# Reading a nanobody's interface with a HicB-like antitoxin

The target is a Caulobacter protein containing a HicB-like antitoxin domain. Its site combines a stretch of strands, the face of a helix and neighbouring loops.

Target sequence: MIRRRNYRIVLKTLSVEDGGGYLATVPDLPGCMSDGATEAEVLTNIEDAIAQWIDHALSEGRKIPEPDRHYRYGT

Starting nanobody: EVQLVESGGGLVQAGGSLRLFCAASGFTVSDNQISWLRQAPGKRREWVALIGPAGAKLYADSVKDRFTISRDNAKNTVSLQMNSLKPEDTAIYFCARLPGYGDPEITSDYDYWGQGTQVTVSS

Predicted structure:
């Protein structure tokens, strides 16, 4: 059985000067981020970035940070 | 073969401007995350700016509102416009590619680097 960890995703819109569209970051996973032209696109991209971040960290033997202190399970 | 080649560095007086260019070959800049980083004498290499595949632009606090990263997809180049330059901006500037799993502030997370271009800002 695979236990999922639900990380908080911070989503913000970007000004035209900052390229427009959306940026998603994951506070508990340093450096984990994605951009997208639409909200749906960036949310898909950030889920993929989280998976890749975790796979890369495990391949280097690094600890996977716990999600922030708010309890959330995907059901 | 993946290559990144920086150009546009030079000597400039404080308050001046320079534009750096990063020419990429072997991959498409608009499909990748590309950063500028810099290394001042005696200091560690530090992140300056990043442009994401969808065009998102991110900046270190020390350069925000003075530097602008941009991309020319037709020429497959990334550029850094540097305005209001200060002596503390003196450094070798590198462009580098960051994989989607990488932290922009961790230099070992970048998979390809240019050789760098010197920027010197005199008082």
């Amino acid at each position: 059985m695979i236990r999922r960890r639900n990380y908080r995703i911070v989503l913000k819109t970007l000004s035209v000067e900052d390229g427009g569209g959306y940026l998603a970051t994951v506070p508990d996973l340093p450096g984990c981020m994605s951009d997208g032209a639409t909200e749906a696109e960036v949310l898909t991209n950030i889920e993929d970035a989280i998976a890749q971040w975790i796979d890369h960290a495990l391949s280097e033997g690094r600890k996977i940070p716990e999600p922030d202190r708010h309890y959330r399970y995907g059901t | 073969e993946v290559q990144l080649v920086e150009s546009g560095g030079g000597l400039v007086q404080a308050g001046g401007s320079l534009r750096l260019f990063c020419a990429a070959s072997g991959f498409t800049v608009s499909d990748n995350q590309i950063s500028w980083l810099r290394q001042a004498p005696g200091k560690r290499r530090e992140w300056v700016a990043l442009i994401g595949p969808a065009g998102a632009k991110l900046y270190a606090d020390s350069v925000k509102d003075r530097f602008t990263i941009s991309r020319d997809n037709a020429k497959n180049t990334v550029s850094l416009q540097m305005n209001s330059l200060k002596p503390e901006d003196t450094a070798i500037y590198f462009c580098a590619r960051l994989p989607g799993y990488g932290d922009p502030e961790i230099t070992s997370d970048y998979d390809y680097w240019g050789q760098g271009t010197q920027v010197t800002v005199s008082s």

Every structure here is computed, and every verdict on binding comes from a prediction rather than a measurement. Numbering runs sequentially along each chain, without an antibody scheme.

At the start, the binder's CDR2 loop covers the target's Leu23, Met33 and Asp35 on the strands and reaches Asp18 in a loop. CDR3 meets the target's helix at Gln52, Trp53 and His56, as well as Pro30, Gly31 and Met33. Each step makes one edit to the incumbent, the best binder design so far.

## CDR2 and CDR3 across the site

Q: Compare the variant that changes lysine 57 to alanine with the incumbent: which is predicted to bind more tightly?

A: The incumbent. Its Lys57, in CDR2, rests against the target's Asp18, and their backbones share a hydrogen bond. The alanine variant cannot be placed reliably on the target. Alanine could make the same backbone bond, so the loss probably lies in the long, positive side chain beside an acidic loop.

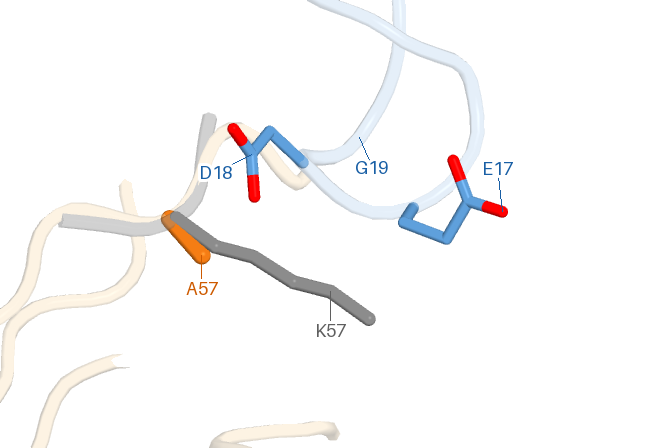
Lysine 57 to alanine, laid onto the earlier design's pose, with the old side chain gray, the new one orange and the target's Glu17, Asp18 and Gly19 blue. These views use one predicted model apiece and draw its polar contacts as dashes; the text goes by what most predictions agree on, which may be fewer bonds.

Q: Can changing glycine 100 to proline give a variant that out-binds the incumbent?

A: Yes, it is predicted to, and it becomes the incumbent. In CDR3, Gly100 only grazes the target's Met33 and Ala49, whereas proline settles against Gln52 on the target's helix. A side chain here plausibly fills space that glycine leaves empty.

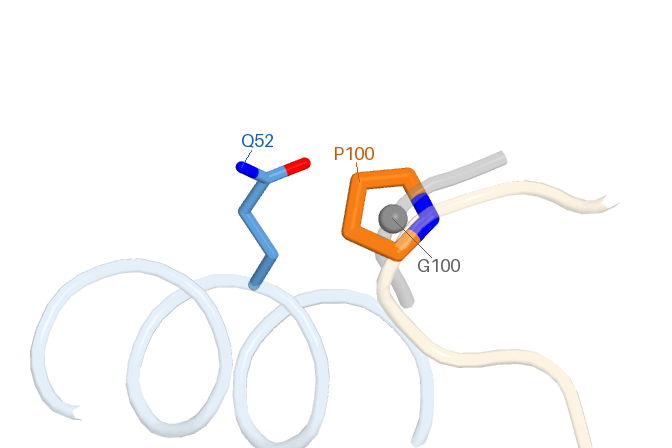
Glycine 100 to proline, beside the target's Gln52.

Q: Is proline 53 to aspartate harmful or helpful?

A: Very harmful, by the prediction. Pro53 in CDR2 only brushes the target's Asp35, yet its replacement leaves no dependable model of the complex. Repulsion between two neighbouring carboxylates is a likely cause. Proline stays.

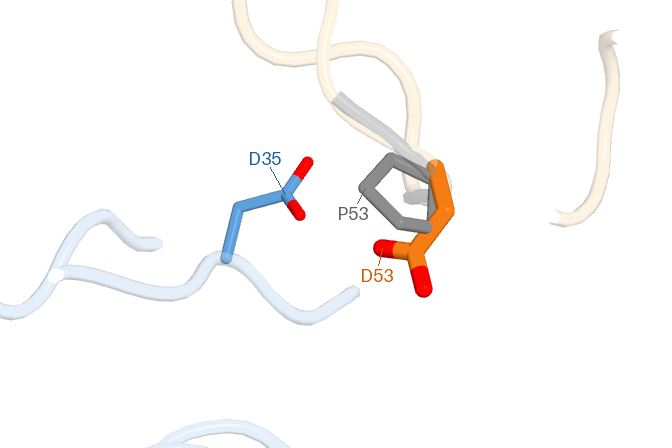
Proline 53 to aspartate, near the target's Asp35.

## Along the target's strands

Q: Which should bind more tightly, the incumbent or the variant taking alanine 54 to histidine?

A: The incumbent, by a wide predicted margin. Its Ala54, in CDR2, makes a backbone hydrogen bond to the target's Asp35 and nestles against both Asp35 and Gly36. With histidine, the binder's placement becomes uncertain, perhaps because the ring is too large for so close an approach.

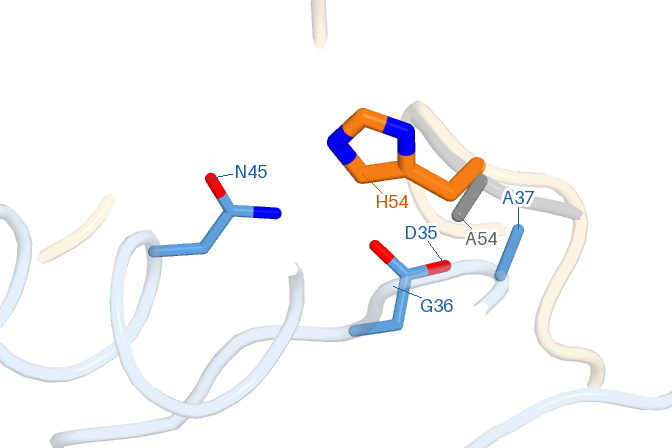
Alanine 54 to histidine, with the target's Asp35, Gly36, Ala37 and Asn45.

Q: Can the variant with leucine 58 changed to isoleucine out-bind the incumbent?

A: No, the prediction is a tie, and leucine stays. In this comparison Leu58 of CDR2 leans on the target's Leu23, while isoleucine leans on Met33. The equally sized side chains seem to trade one hydrophobic contact for another.

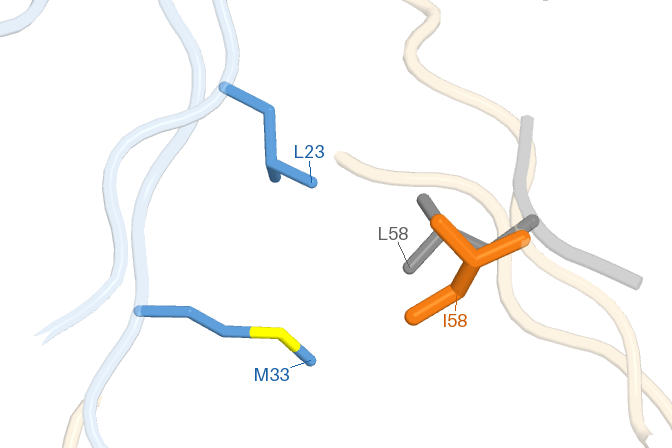
Leucine 58 to isoleucine, by the target's Leu23 and Met33.

Q: Does alanine 54 to valine harm or help?

A: It harms predicted binding severely. Alanine's hydrogen bond and close fit at the target's Asp35 and Gly36 give way to an unresolved arrangement. Valine adds just two methyl groups, which suggests very little spare room here.

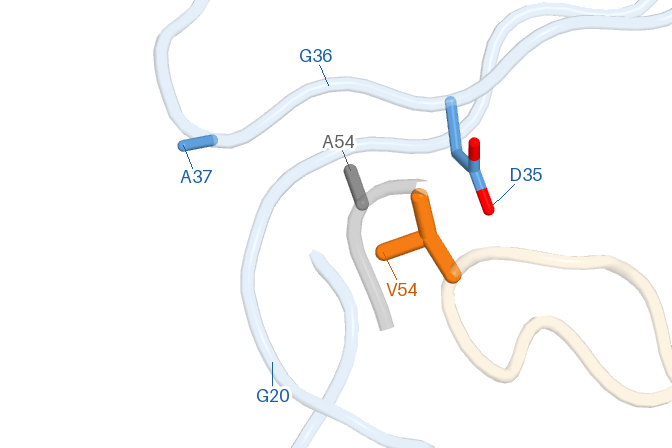
Alanine 54 to valine, with the target's Gly20, Asp35, Gly36 and Ala37.

Q: Set leucine 50 to glutamate against the incumbent: which is modelled as the tighter binder?

A: The incumbent, by far. Leu50, at the start of CDR2, lies against the target's Met33, and the glutamate variant finds no convincing position. Burying a charge beside methionine is probably costly, particularly on an already acidic surface.

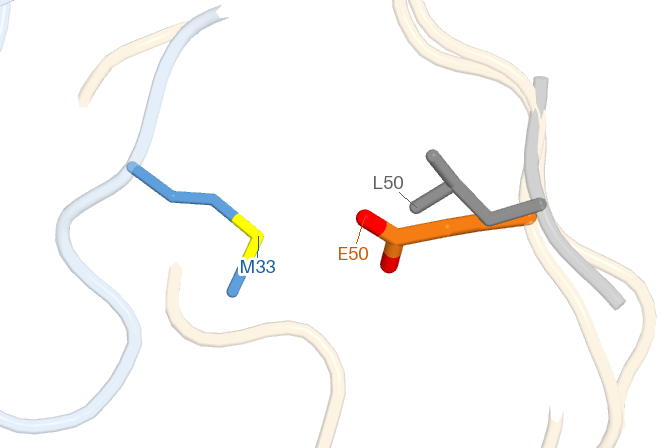
Leucine 50 to glutamate, next to the target's Met33.

## The helix face and the end of CDR2

Q: Can proline 100 to threonine improve on the incumbent's binding?

A: Yes, in the prediction it can, and threonine is carried forward. Proline touches the target's Gln52; threonine keeps that contact and adds Ala49, about a helical turn away. With threonine ahead of proline and proline ahead of glycine, coverage of the helix looks a better explanation than loop rigidity.

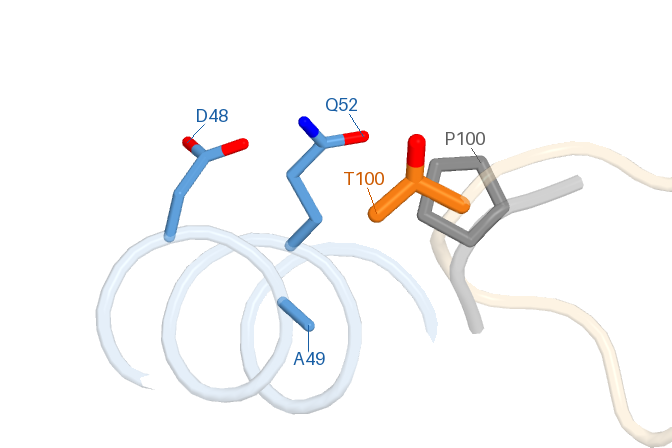
Proline 100 to threonine, with the target's Asp48, Ala49 and Gln52.

Q: Is tyrosine 59 to glycine harmful or helpful?

A: Neither, as far as the computation shows. Tyr59 in CDR2 skims the target's Asp18, and glycine makes no lasting contact. Losing a whole aromatic ring with so little effect suggests that it contributes little to the interface. The incumbent keeps its tyrosine.

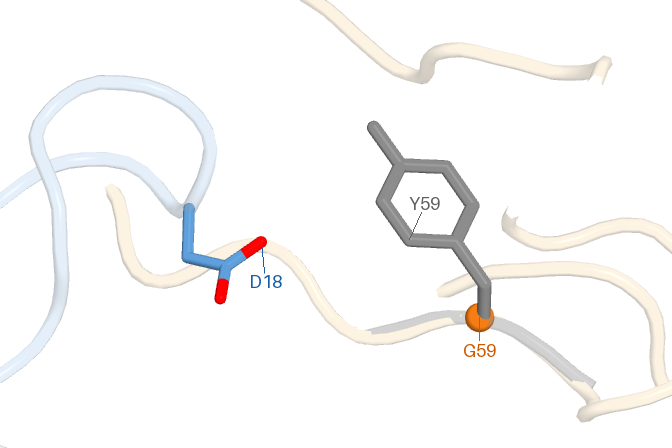
Tyrosine 59 to glycine, near the target's Asp18.

Q: Compare leucine 58 to valine with the incumbent: which is expected to hold the target more tightly?

A: The incumbent is. Here its Leu58 contacts the target's Met33, while valine contacts Leu23. Leucine's own partner varies between models, so that switch explains little. Since isoleucine ties and valine is one carbon smaller, hydrophobic volume may be what counts.

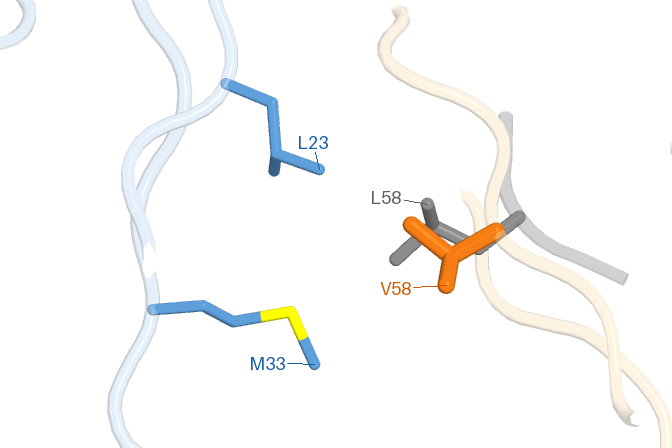
Leucine 58 to valine, by the target's Leu23 and Met33.

## Small residues in the binding loops

Q: Can changing alanine 54 to glycine produce a tighter binder than the incumbent?

A: No, it is predicted to fall far short. Glycine could still offer a backbone hydrogen bond to the target's Asp35, but no trustworthy complex emerges. Crowding cannot explain this result. Alanine's methyl group probably supplies packing at the target's Asp35 and Gly36, or steadies the loop, in a space too small for valine or histidine.

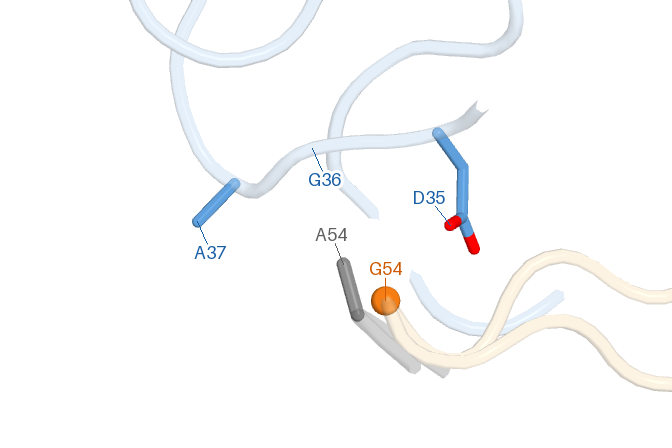
Alanine 54 to glycine, with the target's Asp35, Gly36 and Ala37.

Q: Is glycine 55 to aspartate a help or a hindrance?

A: A major hindrance to predicted binding. The backbone of Gly55 in CDR2 hydrogen-bonds to the target's Asp35, and the variant has no well-defined placement. Aspartate may repel that carboxylate, or resist a backbone shape that glycine adopts easily; this step cannot separate the two.

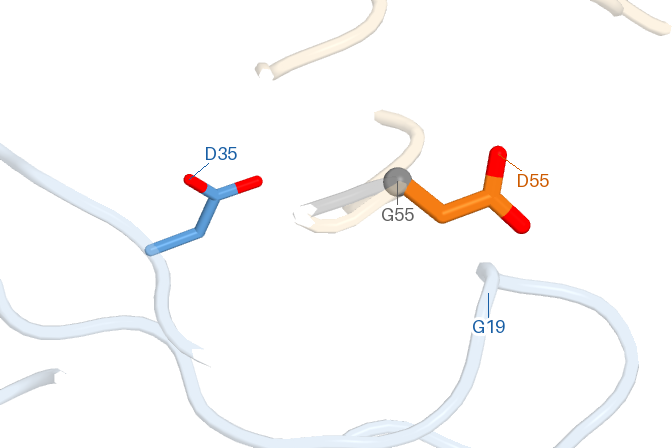
Glycine 55 to aspartate, near the target's Gly19 and Asp35.

Q: Between the incumbent and the variant taking alanine 56 to leucine, which is predicted to bind better?

A: The incumbent, and the gap is large. Its Ala56 sits against the target's Asp35 and gives it another backbone hydrogen bond from CDR2. With leucine the complex is no longer modelled with confidence. The extra bulk plausibly pushes the loop out of bonding range.

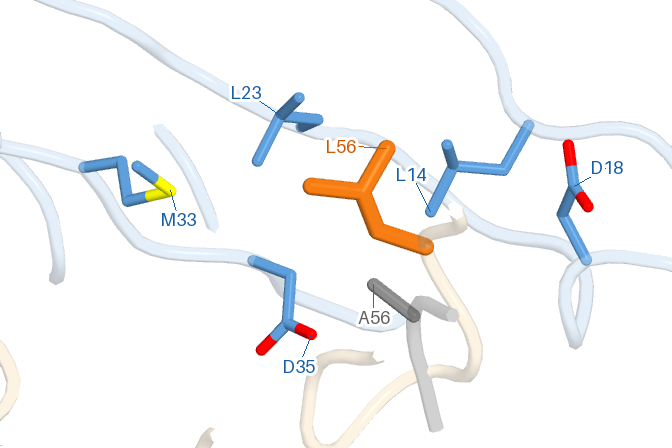
Alanine 56 to leucine, among the target's Leu14, Asp18, Leu23, Met33 and Asp35.

Q: Can glycine 102 to glutamine beat the incumbent?

A: No, its computed binding is far weaker. Gly102 in CDR3 has only a glancing contact with the target's Gly31, and the variant cannot be positioned with any certainty. The contacts do not explain so large a loss, though the loop may need glycine's flexibility.

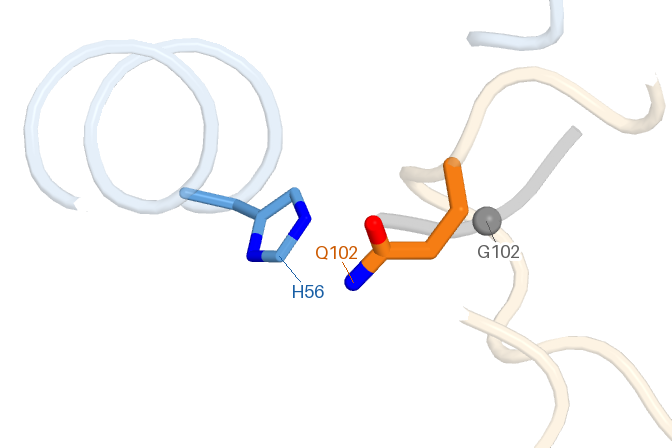
Glycine 102 to glutamine, with the target's His56.

Q: Is glycine 52 to leucine harmful or helpful?

A: Helpful, according to the prediction, and this variant takes over as the incumbent. Gly52 in CDR2 hardly reaches the target's Asp35, while leucine presses against both Met33 and Asp35. Nearby, the binder's Leu58 gains contact with the target's Leu23, and the binder's Leu50 loses its contact with Met33. The new side chain seems to fill a gap over the strands, perhaps taking on part of Leu50's role.

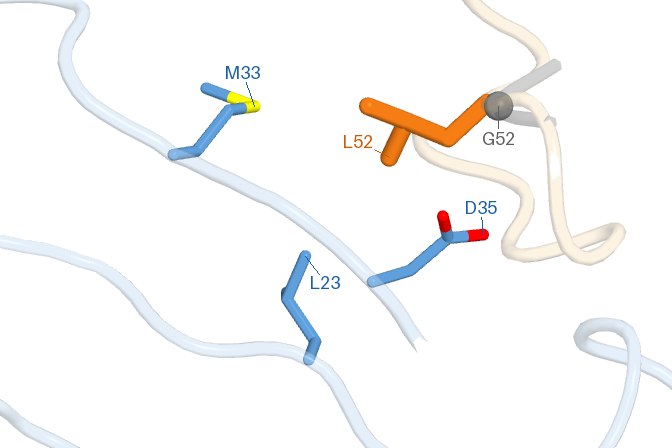
Glycine 52 to leucine, with the target's Leu23, Met33 and Asp35.

## Around Asp35, Gly31 and the target's helix

Q: Compare proline 53 to lysine with the incumbent: which is expected to bind more tightly?

A: Neither; they look equivalent, so proline remains. Both residues only brush the target's Asp35, and lysine forms no salt bridge with it. The binder's Leu58 also loses touch with the target's Leu23. Tolerance of lysine supports charge as the trouble with aspartate here, although that edit is tested on an earlier incumbent.

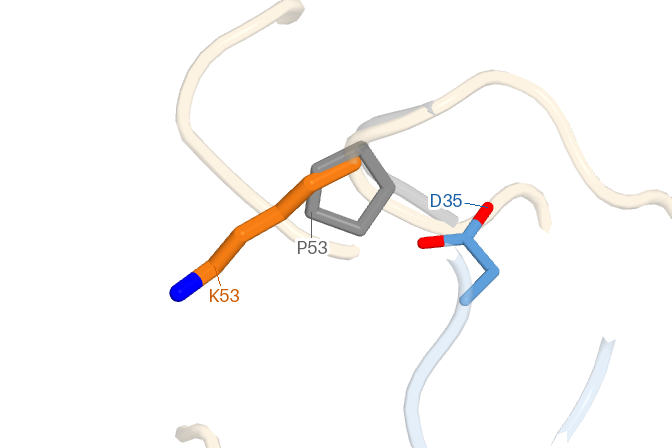
Proline 53 to lysine, near the target's Asp35.

Q: Can the variant taking aspartate 103 to asparagine out-bind the incumbent?

A: No, they tie in the prediction, and aspartate stays. Asp103 in CDR3 rests on the target's Pro30 and Gly31, while asparagine retains only Gly31. Neither the negative charge nor the Pro30 contact appears essential.

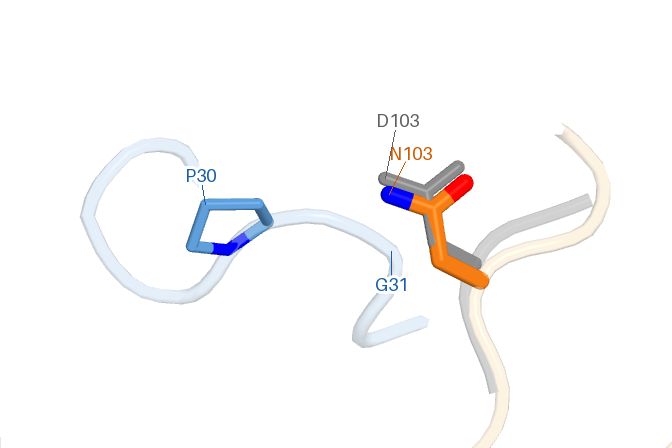
Aspartate 103 to asparagine, beside the target's Pro30 and Gly31.

Q: Does tyrosine 101 to phenylalanine harm or help?

A: Apparently neither, since predicted binding is about the same. Tyr101 in CDR3 lies against the target's Gln52 and His56, and phenylalanine keeps the His56 contact. The hydroxyl group therefore seems dispensable, with the shared ring presumably doing the packing. Tyrosine is retained.

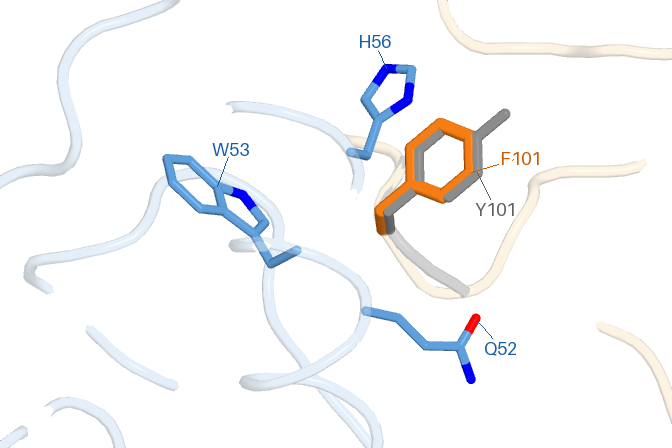
Tyrosine 101 to phenylalanine, with the target's Gln52, Trp53 and His56.

Q: Which is modelled to bind more tightly, the incumbent or the variant changing isoleucine 106 to arginine?

A: Neither has the edge, and the incumbent stands. Ile106 in CDR3 has no consistent contact with the target. Arginine forms a salt bridge with the target's Glu60, but also lies against its positively charged Arg62. Meanwhile the binder's Asp109 gains a hydrogen bond to the target's His56 and comes close to the negative Glu60. The new attractions and repulsions may roughly cancel.

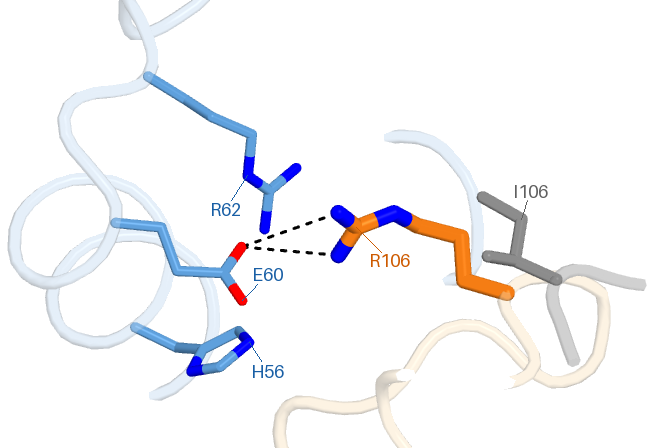
Isoleucine 106 to arginine, with the target's His56, Glu60 and Arg62.

## The whole interface

The best design overall carries glycine 52 to leucine and glycine 100 to threonine, the latter by way of proline. Its predicted binding is far better than that of the starting nanobody, and its interface is modelled with confidence.

Final sequence: EVQLVESGGGLVQAGGSLRLFCAASGFTVSDNQISWLRQAPGKRREWVALILPAGAKLYADSVKDRFTISRDNAKNTVSLQMNSLKPEDTAIYFCARLPTYGDPEITSDYDYWGQGTQVTVSS

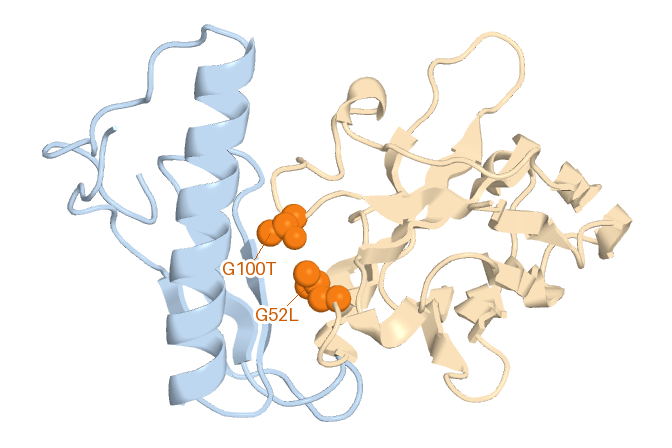
The whole final complex, with the target pale blue, the binder pale orange and the side chains that differ from the start as orange spheres.

The predictions favor a binder that fits closely around the target's Asp35, offering backbone hydrogen bonds from Ala54, Gly55 and Ala56. Every edit tried in that stretch is a large setback, and position 54 prefers alanine to both larger and smaller residues. Beside it, the target's Leu23 and Met33 suit hydrophobic side chains: leucine at binder position 52, leucine or isoleucine rather than valine at 58, and leucine rather than glutamate at 50. The binder's Lys57 is favored over alanine next to the target's Asp18.

In CDR3, the predictions favor threonine at 100 against the target's Ala49 and Gln52, and glycine over glutamine at 102. Tyrosine and phenylalanine serve about equally at 101, and binder positions 59, 103 and 106 tolerate the edits tried without gaining from them. The main things to avoid are negative charge at binder positions 50, 53 and 55, and extra bulk at 54 and 56, where the binder's backbone meets the target.